Side-chain changes in a minibinder against an anti-sigma-factor antagonist

The surface this binder covered was a mostly helical patch on an anti-sigma-factor antagonist protein from Gammaproteobacteria, where leucines and aromatic rings lay among serines, a glycine and a few charged side chains. All complexes described here were computer models, and the outcomes were predicted from them rather than measured.

Target sequence: MGVKTQVNDGVVNIYIKGNFDISCYDDFNRTLNEHLDSASKFVIDLSETTYMDSSALGMLLLLREKTGGNPAKIEFTNVTPEVMNILKVAKFDQLFTIV

Starting binder, 79 residues: NVHLSKAFKRFMEKKVKKLPKDEQRKMRRMMRRVEGMEIDDAIELADRGRKQALRNKEFGLAALAQILKLHLEELKANQ

Initially the binder's fourth helix supplied most contacts, through Phe59, Ala63, Gln66, Ile67, Leu70 and Glu74, joined by Phe11 from helix 1 and Arg50 and Leu54 from helix 3. Each design was made from, and compared with, the best one so far, called the reference.

1. R50K/F59N appeared highly detrimental to predicted binding. Binder Phe59 had nestled among target Ile22, Tyr25, Ser55, Gly58, Met59 and Leu62, while binder Arg50 formed a salt bridge with target Glu65. The variant could not be placed reliably. Since lysine kept the charge, losing the ring was the likelier cause, although neither change was tested alone.

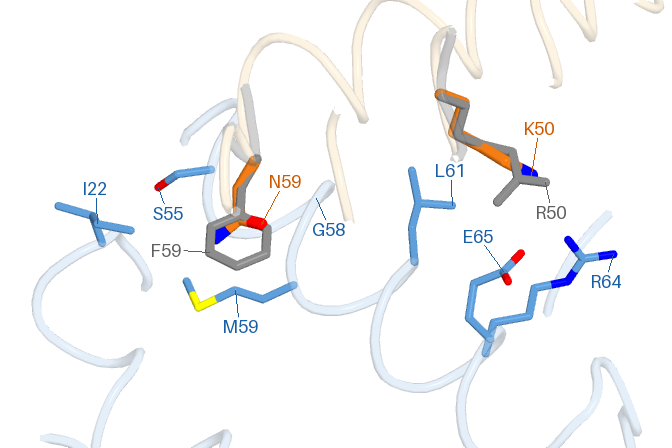
R50K/F59N overlaid on the earlier pose near target Ile22, Met59 and Glu65, with old side chains gray, new ones orange and target residues blue. Dashes in these pictures mark polar contacts in a single prediction; a bond that most other predictions lack is treated as absent in the text.

2. The G49A/G60A variant was predicted to bind better and became the reference. In helix 4, binder Gly60 had only grazed target Ser54 and Ser55, whereas Ala60 rested against Ser54. Binder position 49, in helix 3, made no lasting contact either way. Alanine may also have steadied both helices, so the credit could not be divided.

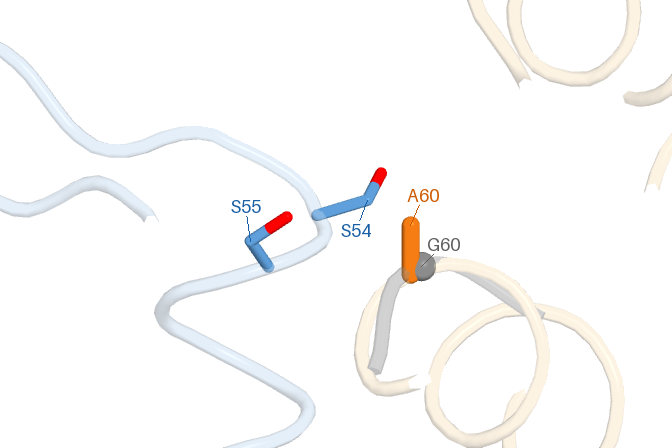
G60A beside target Ser54 and Ser55.

3. Relative to the reference, E38D/L70N strengthened the modelled association, and both changes were kept. Binder Leu70 had leaned on target Lys91 and Leu95. Asn70 still touched Lys91 and hydrogen-bonded to the target backbone at Ala90 and Lys91. An amide plausibly suited this exposed backbone, though the change at binder loop position 38, off the interface, might have contributed.

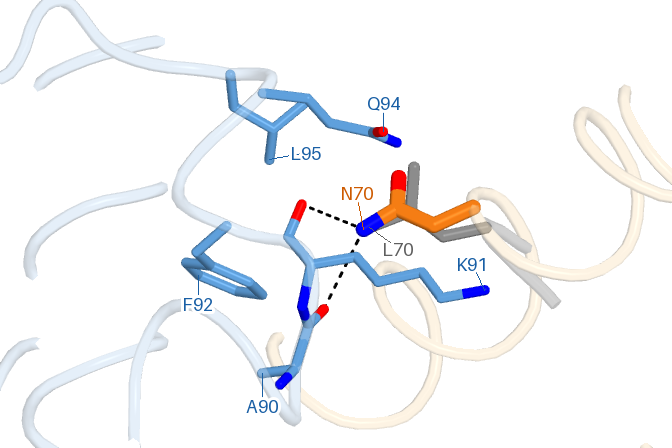
L70N with target Ala90, Lys91 and Leu95.

4. K26R appeared beneficial to predicted binding and was carried forward. Neither lysine nor arginine at this position in binder helix 2 made steady contact with the target, so the interface offered no explanation.

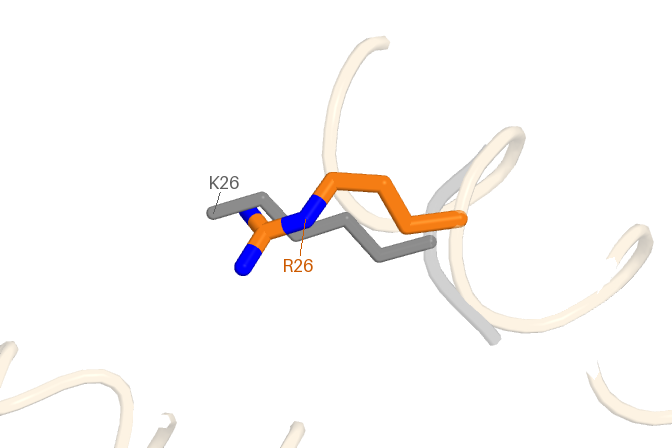
K26R, with no target residue near enough to draw.

5. The A63G/N70L variant was judged a far worse binder in the models. Binder Ala63 had sat against target Ser54 and Leu57, which glycine scarcely reached. Binder Leu70 lacked the backbone hydrogen bonds, and binder Gln66 lost target Phe92 and Leu95. New contacts from binder Ala60 and Leu64 to target Ser55 and Ser54, respectively, suggested that the helix had settled differently.

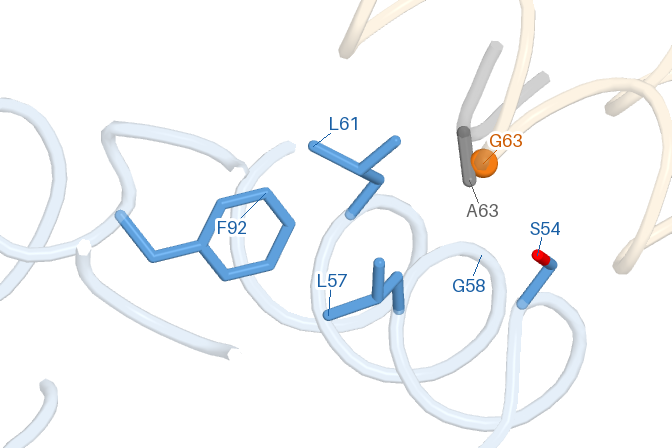
A63G facing target Ser54, Leu57, Gly58 and Leu61.

6. A62L/N70I weakened the predicted association. In helix 4, binder Ala62 had only brushed target Leu61, while leucine pressed on both it and target Gly58. Binder Ile70 touched target Lys91 and Leu95 without the backbone bonds, and binder Glu74 gained a hydrogen bond to target Gln94. However, binder Arg50 and Leu54 lost target Leu61, and the salt bridge to target Glu65 broke, perhaps because the added bulk displaced helix 3.

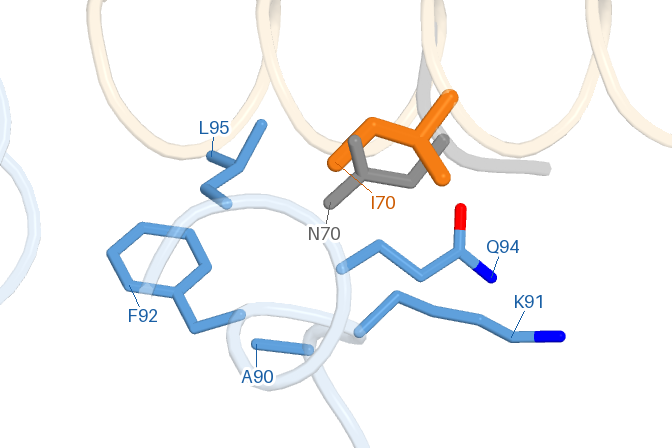
N70I near target Lys91, Gln94 and Leu95.

7. F11V/Q66Y appeared very damaging to computed binding. Binder Val11 no longer reached target Val89 as phenylalanine had. Binder Tyr66 retained glutamine's target partners, Leu61, Phe92 and Leu95, but binder Ile67 lost target Ala90 and binder Asn70 lost its bond to target Lys91. Either the shorter residue or crowding by the new ring could have been responsible.

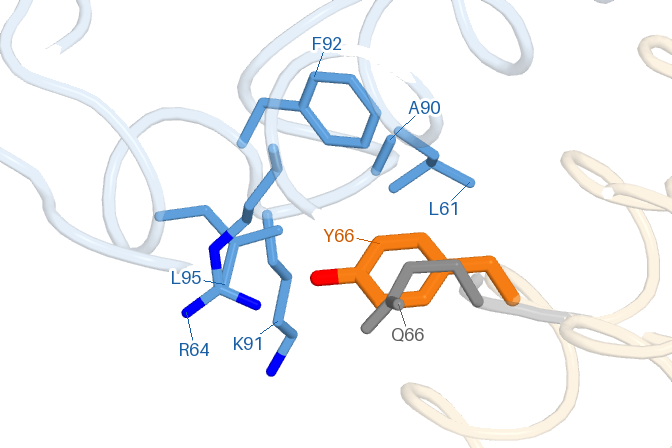
Q66Y among target Leu61, Phe92 and Leu95.

8. The N70F variant's predicted binding was judged about equivalent, and the reference kept Asn70. Phenylalanine gave up the backbone hydrogen bonds but lay across target Lys91, Gln94 and Leu95. Broader packing apparently compensated, suggesting that those bonds were not indispensable.

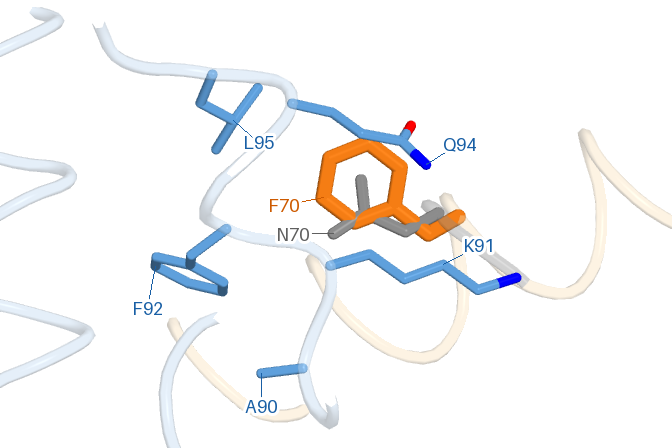
N70F alongside target Lys91, Gln94 and Leu95.

9. Relative to the reference, K15I greatly weakened the modelled association. In binder helix 1, both lysine and isoleucine merely skimmed target Ser54, so the contacts did not account for the drop.

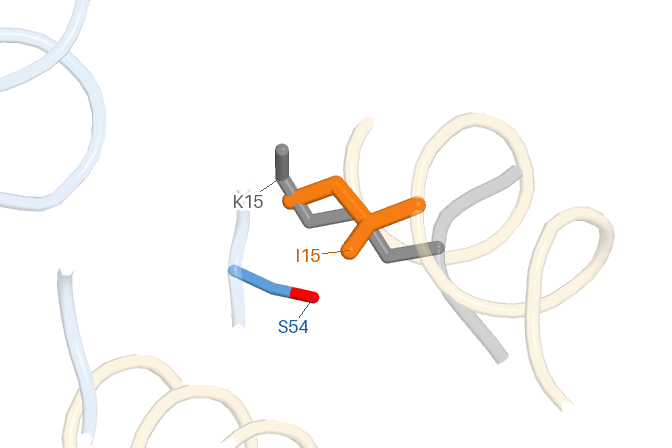
K15I near target Ser54.

10. A63L/N70D appeared strongly detrimental to predicted binding, and no dependable complex emerged. Leucine was probably too large for the space binder Ala63 occupied against target Ser54 and Leu57. Unlike binder Asn70, aspartate could not donate side-chain hydrogen bonds to the target backbone, a second possible cause.

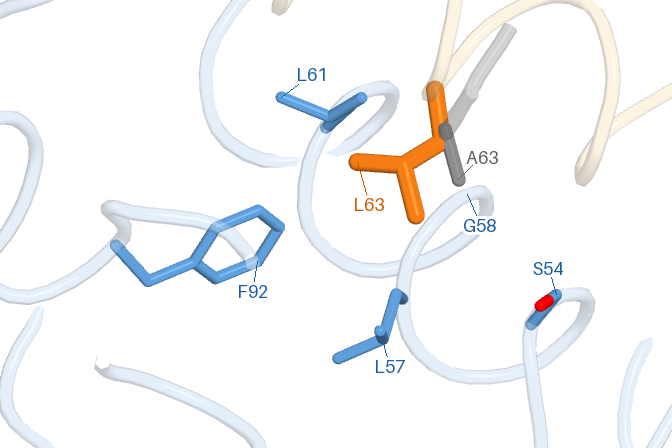
A63L opposite target Ser54, Leu57 and Leu61.

11. The K57H/A62M variant was computed to bind worse. Binder loop residue 57 stayed at the fringe of target Tyr25. Binder Met62 reached target Gly58 and Leu61 more fully than alanine had, but binder Arg50 lost target Leu61, and binder Leu54 lost target Leu61 and Leu62. As in design 6, bulk here seemed to compete with helix 3.

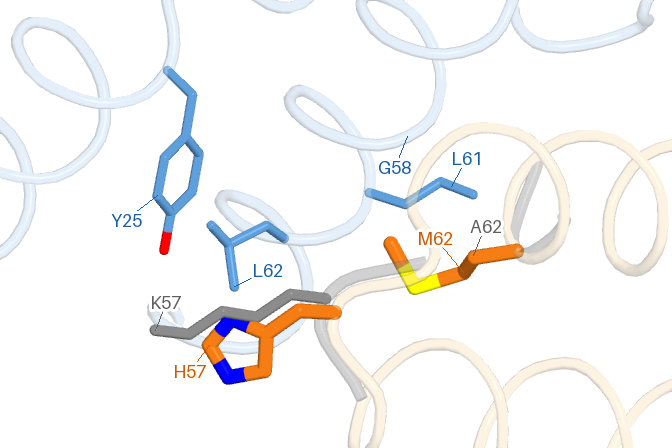
K57H/A62M with target Tyr25, Gly58, Leu61 and Leu62.

12. F11E/A63D sharply weakened the predicted association, leaving no convincing bound arrangement. Binder Phe11 had covered target Val89, and binder Ala63 had met target Ser54 and Leu57. Burying carboxylates at these largely nonpolar sites would likely have cost hydration with little in return.

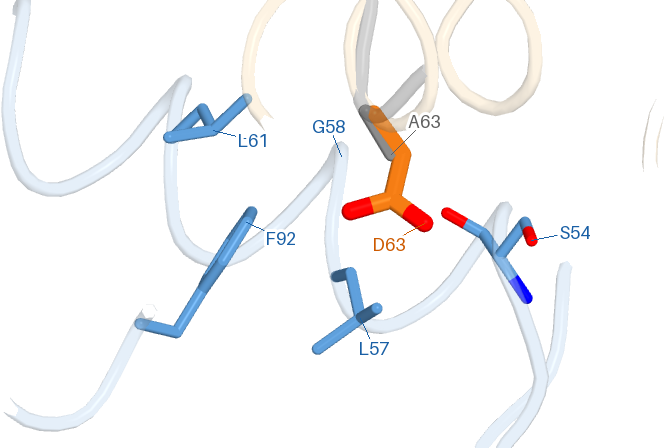
A63D superimposed on the earlier pose, near target Ser54, Leu57 and Phe92.

13. K57Y/A60N appeared very unfavorable for modelled binding. Binder Ala60 had simply touched target Ser54, whereas Asn60 contacted and hydrogen-bonded to both Ser54 and, through its backbone, target Ser55. Binder Tyr57, like lysine, hardly met target Tyr25, and binder Arg50 lost target Leu61. The new bonds may not have repaid asparagine's burial and weaker helix preference, though the tyrosine could also have hurt.

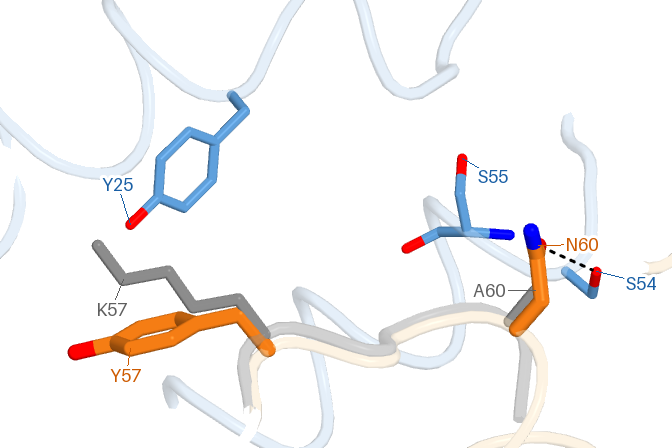
K57Y/A60N beside target Tyr25, Ser54 and Ser55.

14. The I67W variant's predicted binding was judged far worse. Binder Ile67 had rested on target Ala90. Tryptophan added target Leu57 and Phe92, while binder Asn70 lost its bond to the backbone of target Lys91. Despite touching more, the large ring may have wedged the helix out of its preferred position.

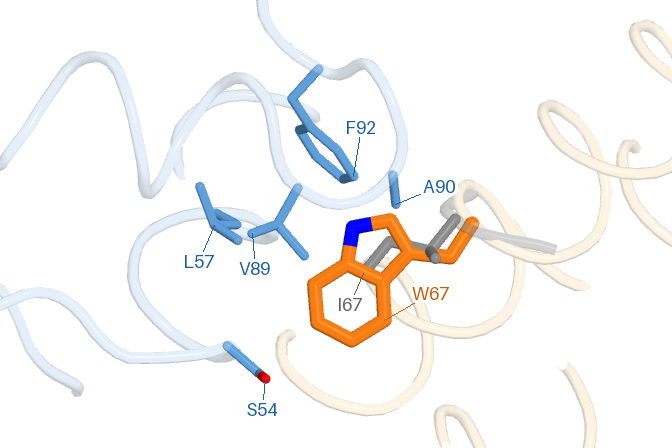
I67W among target Leu57, Ala90 and Phe92.

15. Compared with the reference, F11Y/Q66D greatly weakened the computed association, and the binder's placement became uncertain. Binder Gln66 had lain against target Leu61, Phe92 and Leu95, probably poor surroundings for a short, charged aspartate. The hydroxyl added to binder Phe11, which had contacted target Val89, could not be assessed separately.

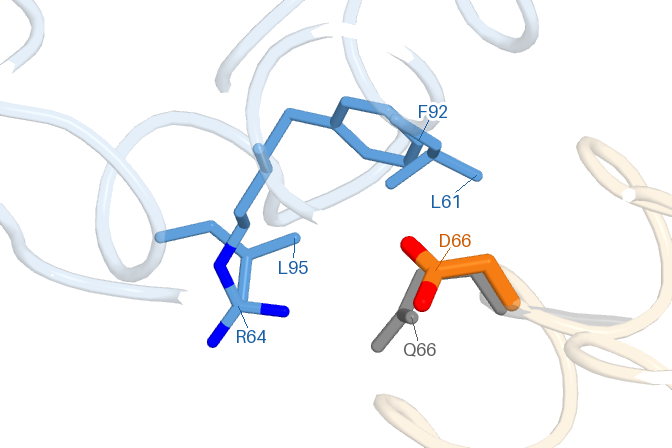
Q66D laid onto the earlier pose, with target Leu61, Arg64, Phe92 and Leu95.

16. L54E/A60P appeared severely detrimental to predicted binding, with no trustworthy pose. Binder Leu54 had covered target Leu61 and Leu62, a greasy pair unlikely to welcome glutamate. Proline, replacing binder Ala60 against target Ser54, might also have distorted helix 4.

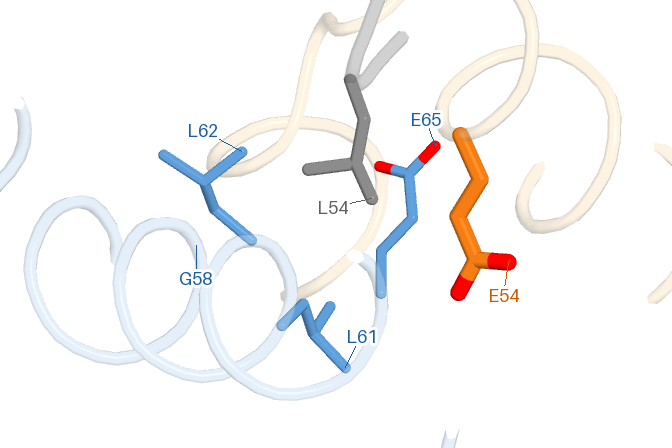
L54E near target Leu61, Leu62 and Glu65.

17. The K15N variant was predicted to bind far worse. Like lysine, binder Asn15 made only glancing contact with target Ser54, leaving the result unexplained. With both isoleucine and asparagine faring badly, lysine's charge or length may have mattered.

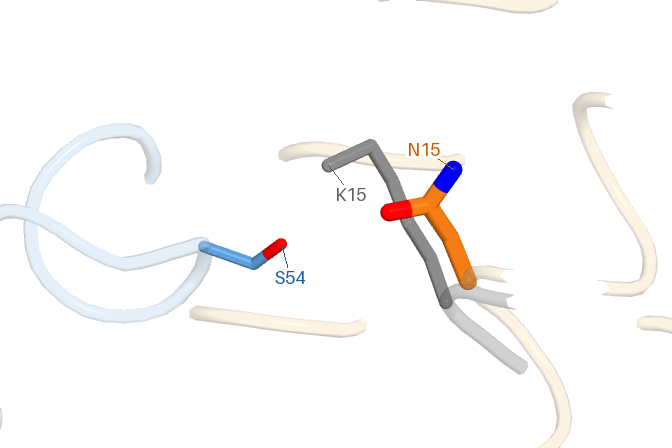
K15N next to target Ser54.

18. R50W/Q66V weakened the modelled association by a wide margin. Binder Trp50 touched target Glu65 but lacked arginine's salt bridge and its contact with target Leu61. Binder Val66 kept target Leu61 and Phe92 but missed Leu95, and binder Asn70 lost its bond to target Lys91. Lost charge pairing and shorter reach were both plausible causes.

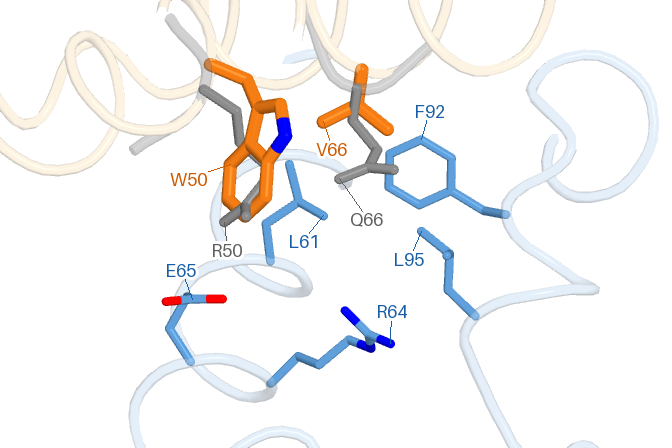
R50W/Q66V with target Leu61, Glu65, Phe92 and Leu95.

19. F59Y appeared largely inconsequential for predicted binding and was not adopted. Binder Tyr59 stayed against target Tyr25, Gly58 and Leu62 and hydrogen-bonded to Tyr25, but gave up target Ile22, Ser55 and Met59. The new bond may have offset the reduced packing.

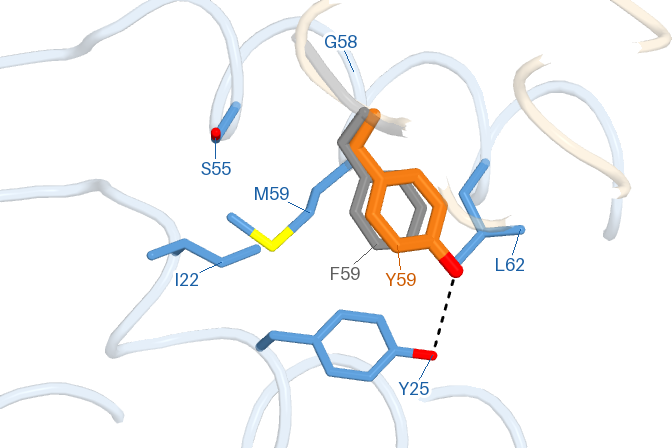
F59Y amid target Ile22, Tyr25, Gly58 and Leu62.

The best overall was design 4, carrying K26R/E38D/G49A/G60A/L70N. It was predicted to bind far better than the starting binder, with a confidently modelled interface.

Final binder: NVHLSKAFKRFMEKKVKKLPKDEQRRMRRMMRRVEGMDIDDAIELADRARKQALRNKEFALAALAQILKNHLEELKANQ

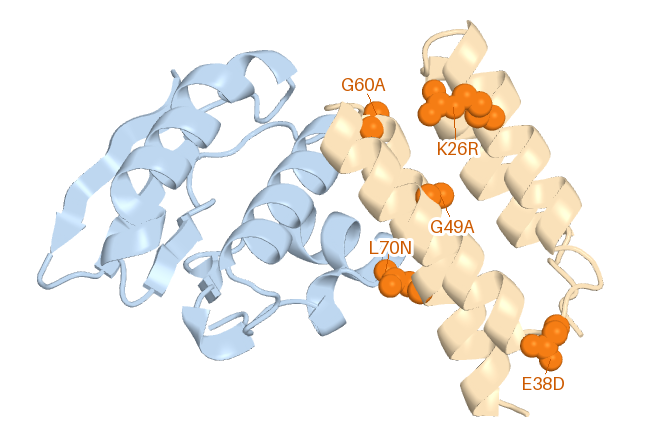
The whole final complex, with the target pale blue, the binder pale orange and side chains that differ from the start as orange spheres.

Against this target, the predictions favored an aromatic residue, Phe or Tyr, at binder position 59 and alanines at 60, 62 and 63, where helix 4 ran close to the target. The preferred binder covered the nonpolar surface with Phe11, Leu54, Gln66 and Ile67, while its Arg50 and Glu74 paired with target Glu65 and Lys91. Binder position 70 accepted either Asn for backbone hydrogen bonds or Phe for packing, and binder Lys15 and Arg26 were preferred for reasons the contacts did not reveal.

The models argued against extra bulk at binder positions 60, 62, 63 and 67, glycine at 63, and acidic side chains facing the hydrophobic patch, although most of that evidence came from paired changes. Added contacts often accompanied worse predicted binding when existing ones nearby were lost.